# Binder replacements at the surface of Msm_0285

The target is the UPF0179 protein Msm_0285 from Methanobrevibacter smithii.

Target sequence: MITLIGKDLAKKGNEFIFYGSVDECENCRFKASCVDSLEKNRKYKIIDVRDNEQKCPVHAENTVIPVEVDRSNITLLSSSKSIFEGSTFSYESADCDEECEYYDYCFPEGLVDGDKCIVLKNHGKHKGECKKGYKLNKLTLGFVI

Starting binder sequence: SRRLVRRIVRRYMRLATRIELEPDDTLGALRFYRGDELIERGYIPLKEAEAILALYEYERRLQ

In silico complex, binder last:
């Protein structure tokens, strides 16, 4: 999908998590093809960069660059029963204590409840013990629209 | 939002050794590092980005 981003970020292979826009974007003529094309709290990877700069009061040098993005792959410790490569599932975050030593690996940024995931790689069973008794696997996930 | 700021700071206090705010960008770009490795980049409204940086640096001093 296409969006517009700051010049310094606009490089093929760069990844970012989108956390929202600013009030100046609400009346922008590019809003629909810029910030509205992105979903909050999702991680994106730039796969192509275009040459036609546009003016923007929000970004450095008052410039944005059209880019093509895809959802980034995400690697996590997953309690999903869908663990075979090619399997799909809807992501649901478990209710876990933030004091768990694995918390940040089970609940990465860039992934939101209800996201349709596909297992791209299963790296194997997690050796550590889950306090909640879940069977954890280290998975790399892609996303289905 | 205050919830977003706290969530990000709590996570990267554990995972990162420093964060940097990209200058001259009103829609801020935070870069999170472990040593010299860039581990995450956040595209976030500048006010929240500044709040994240300030709270992160405050909590670092308490350690």
């Amino acid at each position: 999908m296409i969006t517009l981003i700051g010049k310094d970020l606009a490089k093929k292979g760069n990844e970012f998590i989108f956390y929202g826009s600013v009030d100046e974007c609400e009346n922008c003529r590019f809003k629909a093809s810029c910030v509205d094309s992105l979903e909050k709290n999702r991680k994106y990877k730039i796969i192509d960069v275009r040459d036609n700069e546009q003016k923007c009061p929000v970004h450095a040098e008052n410039t944005v660059i059209p880019v093509e993005v895809d959802r980034s792959n995400i690697t996590l410790l997953s309690s999903s029963k869908s663990i075979f490569e090619g399997s799909t599932f809807s992501y649901e975050s478990a209710d876990c204590d933030e004091e768990c030593e694995y918390y940040d690996y089970c609940f990465p940024e860039g992934l939101v409840d209800g996201d349709k995931c596909i297992v791209l790689k299963n790296h194997g069973k997690h050796k550590g013990e889950c306090k909640k008794g879940y069977k954890l696997n280290k998975l790399t996930l892609g996303f289905v629209i | 939002s205050r919830r977003l700021v706290r969530r990000i700071v709590r996570r990267y206090m554990r995972l990162a050794t420093r964060i940097e705010l990209e200058p001259d960008d009103t829609l801020g770009a935070l870069r999170f590092y472990r040593g010299d490795e860039l581990i995450e980049r956040g595209y976030i409204p500048l006010k929240e980005a500044e709040a994240i940086l300030a709270l992160y640096e405050y909590e670092r001093r308490l350690q």

All structures and binding effects here are computed rather than measured, and may be mistaken.

## 1. R11L

Q: Would R11L, in the binder's first helix, hurt how it sticks to the target?

A: Yes, it is predicted to hurt badly. Binder R11 hydrogen-bonds to the backbone of target D104 and rests against target P108 and E109. With leucine, the binder has no reliable placement. This acidic patch probably favors a long, positive hydrogen-bond donor. The starting design remains the incumbent, the best so far.

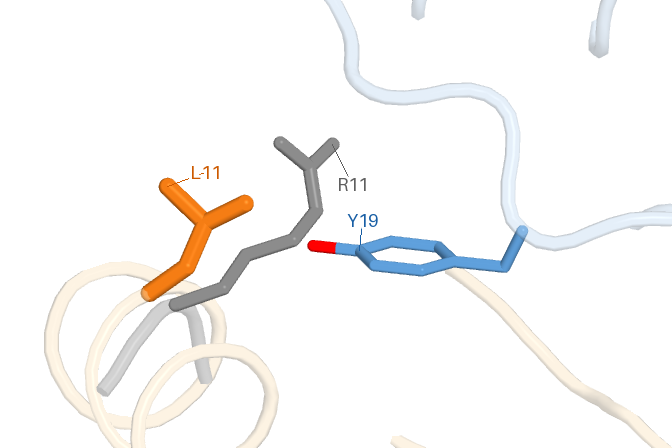
R11L near target Y19, with the old binder laid onto the new pose, the old side chain gray, the new one orange and target residues blue. These views use one predicted model apiece and draw its polar contacts as dashes; some don't hold up in repeat predictions, and the text doesn't count them.

## 2. R41H

Q: Does R41H, in the binder's third strand, push affinity up or down?

A: Far down, by prediction. Binder R41 lies against target L9 and F16 and forms a backbone hydrogen bond with target I17. The mutant's position is uncertain, but histidine's rigid, polar ring may suit this greasy patch less than arginine's flexible carbon stem. The incumbent stays.

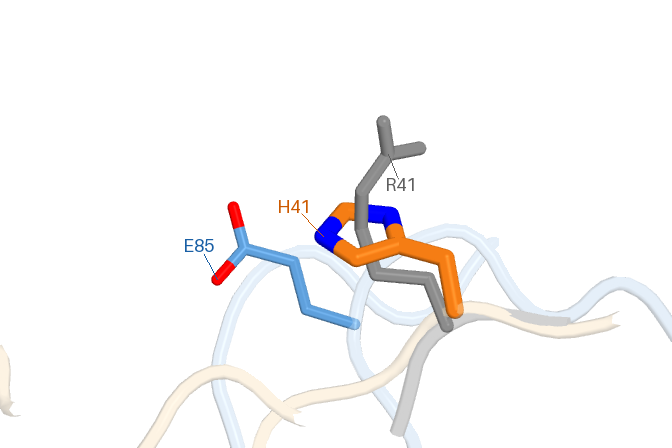
R41H with target E85, the old binder overlaid on the new pose.

## 3. L15Y

Q: Does the L15Y mutant lose or gain affinity relative to the incumbent?

A: It is predicted to lose a great deal. L15, in the binder's first helix, sits against target D104. With tyrosine, no dependable arrangement of the complex emerges, perhaps because the larger ring does not fit there. Leucine is kept.

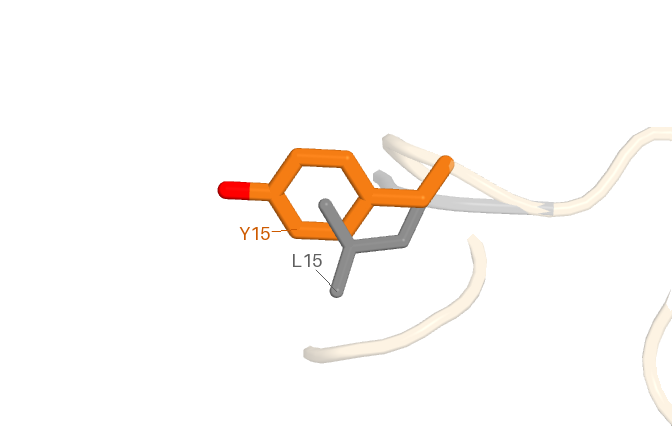
L15Y, the old binder overlaid on the new pose, with no target residue near enough to draw.

## 4. Y43H

Q: What happens to binding when the binder carries Y43H?

A: Predicted binding deteriorates sharply. Y43, in the binder's third strand, nestles among target I5, L9, F16, F18 and H59. It hydrogen-bonds to target H59 and the G6 backbone, while its own backbone pairs with target I17 and Y19. The mutant cannot be placed with confidence. Histidine is probably too short to fill this site and reach the hydroxyl's partners. Tyrosine stays.

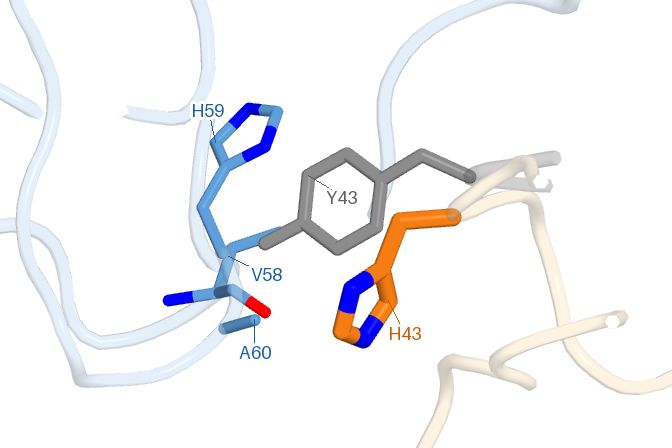
Y43H with target V58, H59 and A60, the old binder overlaid on the new pose.

## 5. L4W/D24L

Q: What is L4W/D24L likely to do to binding?

A: It is expected to diminish it greatly. L4, in the binder's first helix, touches target Y19, and D24, in its first strand, makes a backbone hydrogen bond with target A60. The mutant's placement is unreliable. Added bulk in the helix or lost polarity in the strand could be responsible, and the pair cannot tell us which. Neither replacement is kept.

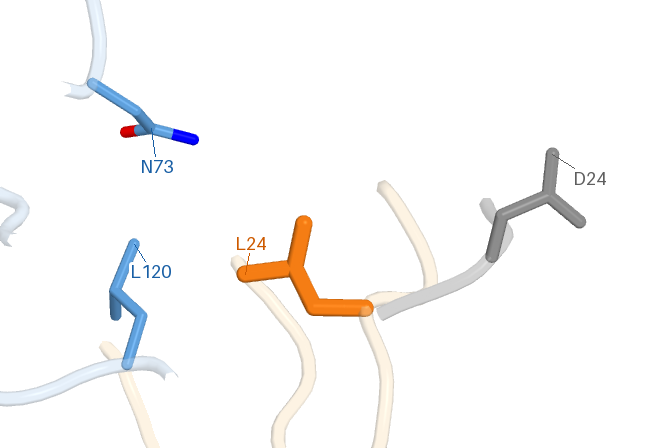
D24L with target N73 and L120, the old binder overlaid on the new pose.

## 6. D25V

Q: Does binding survive D25V intact?

A: No, it is predicted to weaken severely. Binder D25 sits in a loop and hydrogen-bonds to target H59, whereas the mutant finds no convincing position on the target. Valine cannot make that bond, though the greater problem may be that its branched side chain restricts the loop's shape. The incumbent is unchanged.

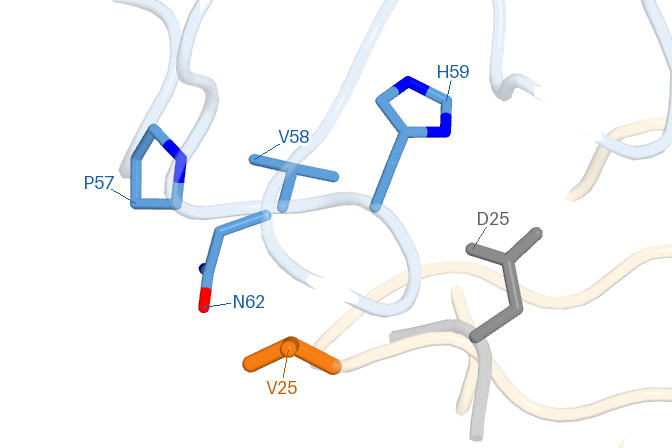
D25V with target P57, V58, H59 and N62, the old binder overlaid on the new pose.

## 7. R41I

Q: Would R41I hurt the binder's hold on the target?

A: No, it is actually predicted to help. Isoleucine keeps arginine's contacts with target L9 and F16 and the backbone bond to target I17. Elsewhere, binder P45 gains contact with target S21, and binder L27 loses target H59. A nonpolar side chain well suited to strands plausibly covers this hydrophobic patch without bringing a charge to it. This mutant becomes the incumbent.

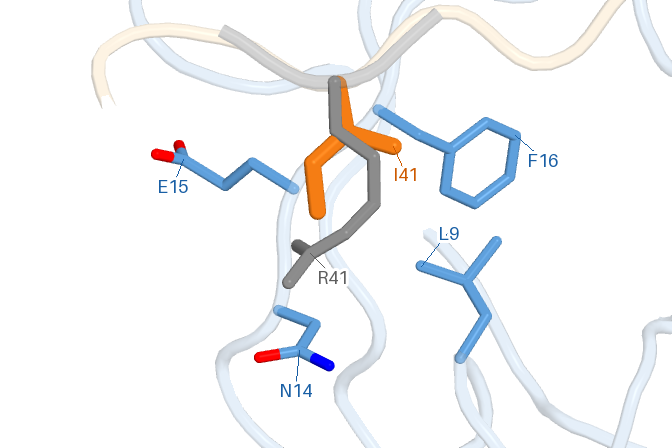
R41I with target L9, N14, E15 and F16.

## 8. E22Q

Q: Which way does E22Q move affinity, up or down?

A: Up, according to the prediction. E22, in the binder's first strand, only grazes target D8, and both are negative. Glutamine, similar in size but neutral, settles against that aspartate, which suggests that repulsion is relieved. E22Q joins R41I in the incumbent.

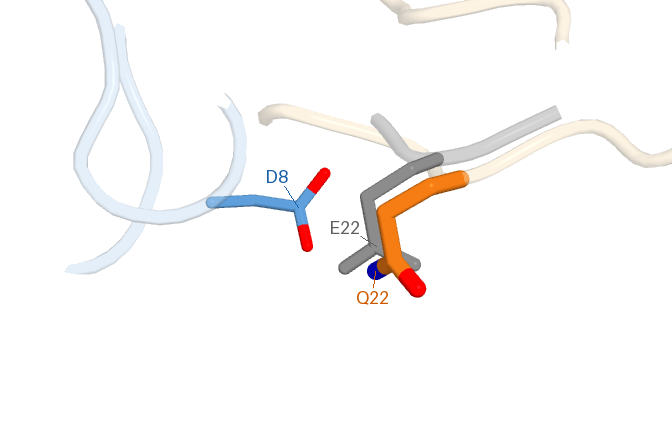
E22Q with target D8.

## 9. L15K

Q: Compared with the incumbent, does L15K gain affinity or lose it?

A: It loses heavily in predicted affinity. Lysine touches target D104 as leucine does, but forms no salt bridge. Binder R11 trades its bond to the target D104 backbone for a salt bridge with that residue and a bond to the target F107 backbone. Binder R10 and Q22 lose packing against target E98 and D8, respectively. Another positive charge may unsettle this arginine-rich helix, even with an acid nearby. Leucine stays.

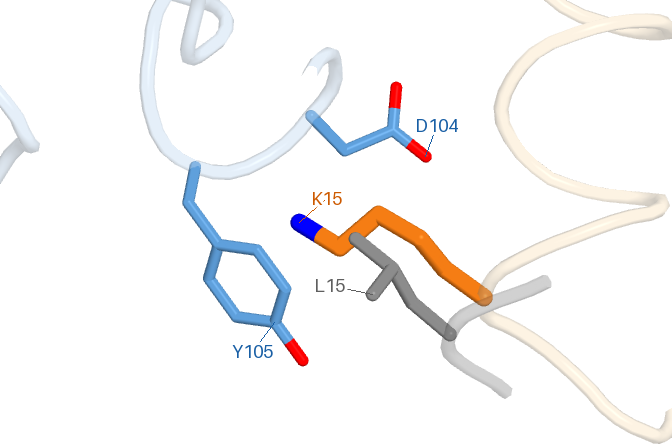
L15K with target D104 and Y105.

## 10. Y12R

Q: What becomes of binding with Y12R in the binder's first helix?

A: It is predicted to deteriorate greatly. Binder Y12 hardly reaches target E109, while arginine forms a salt bridge with it. However, binder R7 loses its own bridge to target E109 and its hydrogen bond to target N41, bonding instead to the target F107 backbone. The new arginine seems to compete for a partner already taken. It is not carried forward.

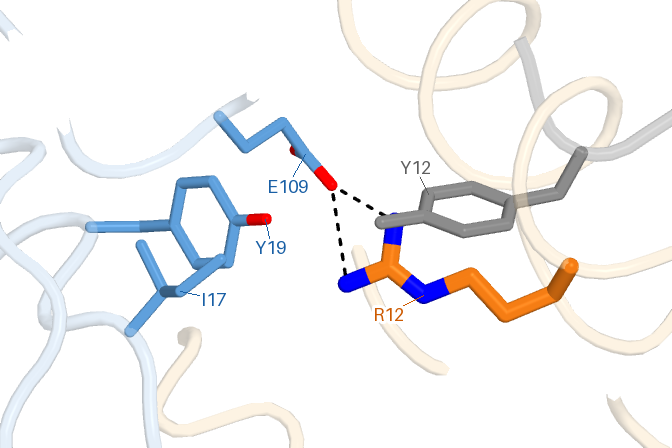
Y12R with target I17, Y19 and E109.

## 11. R11K/L27N

Q: What is the likely effect of R11K/L27N on binding?

A: The prediction is that it diminishes it. Binder K11 forms salt bridges with target D104 and E109 and bonds to the backbone of target F107, where arginine bonds to that of D104. In the binder's second strand, N27 gives up leucine's contacts with target S21 and V22, keeps H59 and pairs with the V58 backbone. Binder R7, L15 and Q22 also lose contacts. The losses may outweigh the gains, but neither replacement can be blamed alone. The incumbent stands.

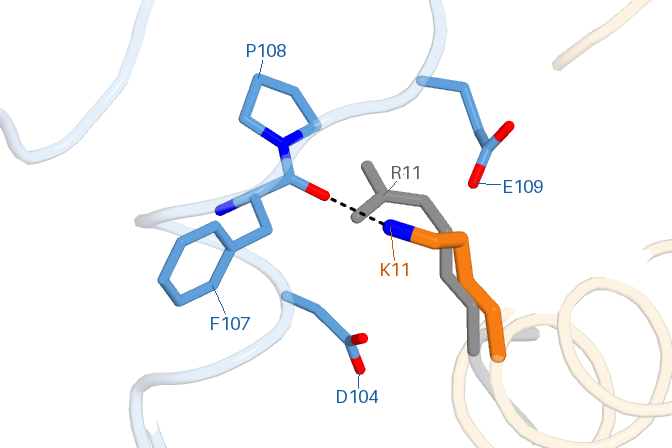
R11K with target D104, F107, P108 and E109.

## 12. I41Y

Q: Does binding come through I41Y intact?

A: No, modelled binding weakens. Tyrosine retains isoleucine's contacts with target L9, F16 and I17, and adds packing and a backbone bond with target E15. Yet the binder's helix contacts rearrange: despite some gains, R7, R10 and R11 lose polar links to target N41, E98 and D104, respectively. Accommodating the ring may shift the binder at a distance. Isoleucine is kept.

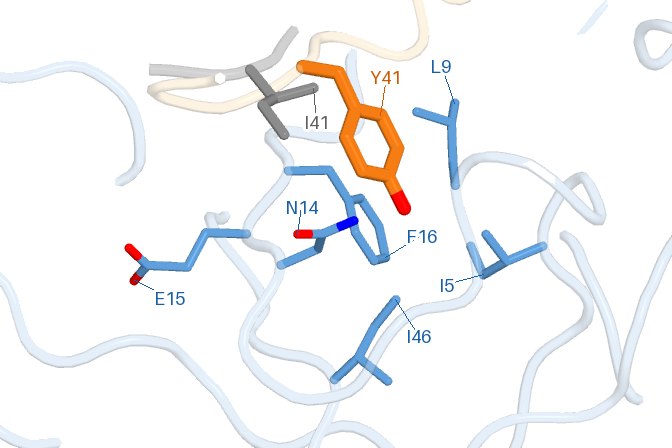
I41Y with target I5, L9, N14, E15, F16 and I46.

## 13. D24N

Q: Would D24N hurt the binder's attachment to the target?

A: Yes, it is expected to hurt. In the incumbent, binder D24 leans on target H59 and hydrogen-bonds to it and to the target A60 backbone. Asparagine only brushes target H59, A60 and E61. Since the size hardly changes, the carboxylate itself probably matters. Aspartate stays.

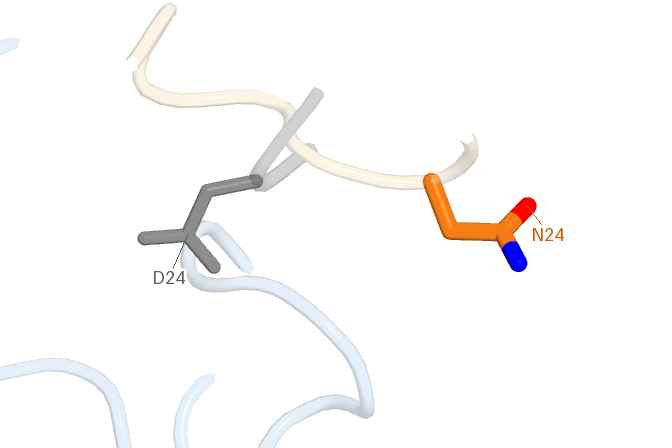
D24N, the old binder overlaid on the new pose, with no target residue close enough to show.

## 14. T26W

Q: Does T26W send affinity up or down?

A: In neither direction, the prediction suggests. Binder T26, in the loop, contacts target V22 and V58 and pairs with the V58 backbone. Tryptophan keeps these interactions and reaches target E24, but gives up threonine's side-chain hydrogen bond to target V58. The position appears to have room for bulk without rewarding it. The incumbent is retained.

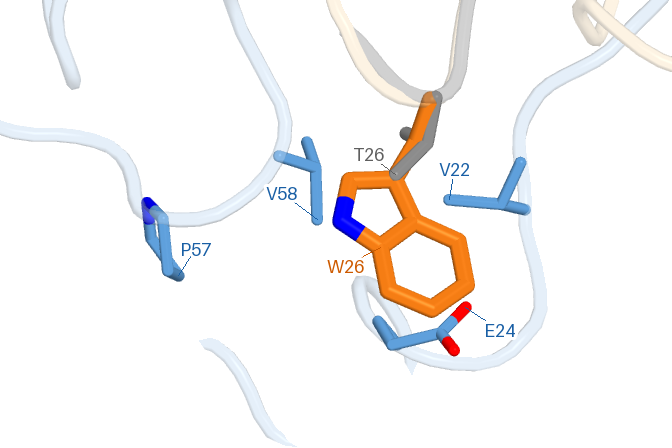
T26W with target V22, E24, P57 and V58.

## 15. R11L/I41V

Q: Does R11L/I41V lose or gain affinity against the incumbent?

A: It suffers a large predicted loss. In the incumbent, binder R11 engages target D104 and E109, and binder I41 covers target L9 and F16. The mutant has no trustworthy placement. R11L alone fares similarly in mutant 1 and could account for this, so the effect of valine remains unknown. Neither replacement is kept.

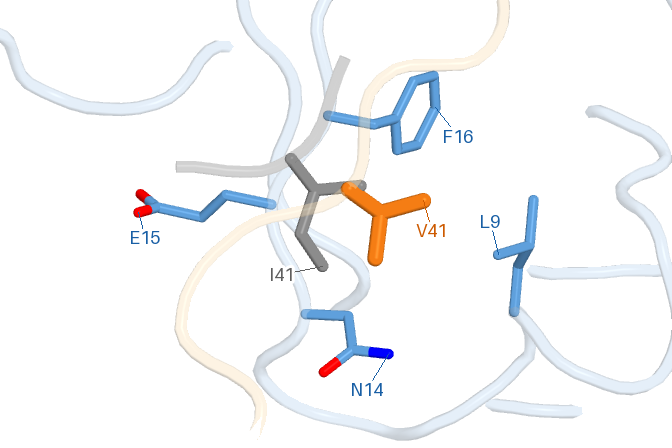
I41V with target L9, N14, E15 and F16.

## 16. D25G/T26K

Q: What happens to binding when the binder's loop carries D25G/T26K?

A: Predicted binding improves. Binder D25 rests against target V58 and H59, which glycine merely skims. Binder K26 keeps threonine's contact with target V22 and backbone pairing with target V58, and adds packing and a salt bridge with target E24. Elsewhere, binder E40 loses contact with target I17. The new charge pair may help, and glycine may allow a loop shape that valine resists, but their contributions cannot be separated. Both are carried forward.

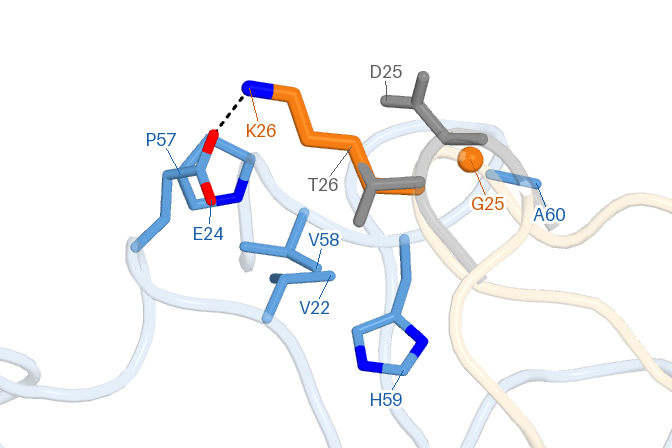
D25G/T26K with target V22, E24, P57, V58, H59 and A60.

## What this target wants from a binder

The best design overall is mutant 16, which carries E22Q/D25G/T26K/R41I and is predicted to bind far better than the start.

Final binder sequence: SRRLVRRIVRRYMRLATRIELQPDGKLGALRFYRGDELIEIGYIPLKEAEAILALYEYERRLQ

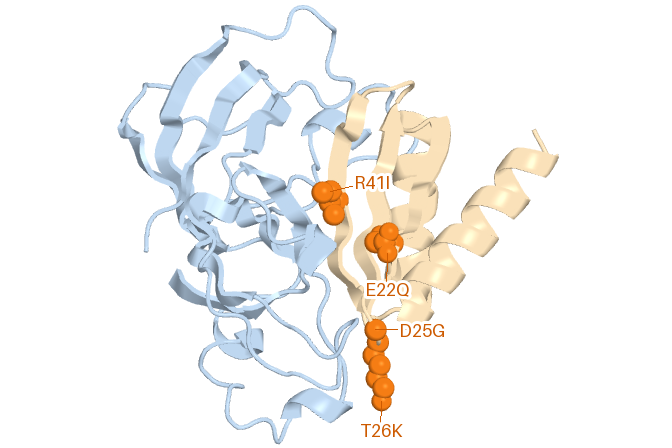
The whole final complex, with the target pale blue, the binder pale orange and side chains that differ from the start as orange spheres.

The predictions favor a binder strand that pairs with the backbone of target I17 and Y19 and covers target L9 and F16. On that strand, they prefer tyrosine at position 43, where it combines packing with hydrogen bonding, and isoleucine at 41 over arginine, histidine or tyrosine.

Facing the target's acidic E98, D104 and E109, the modelled binder helix presents R7, R10, R11 and R14. The predictions favor keeping arginine at binder position 11 and leucine at 15. They disfavor extra positive charge at 12 or 15 and a tyrosine ring at 15.

Along the binder's first strand and loop, they favor neutral Q22 beside target D8, acidic D24 beside target H59, and G25 with K26 near target E24, while disfavoring valine at binder position 25. Across these mutants, a new contact is no guarantee of better predicted binding, especially when it displaces an existing one.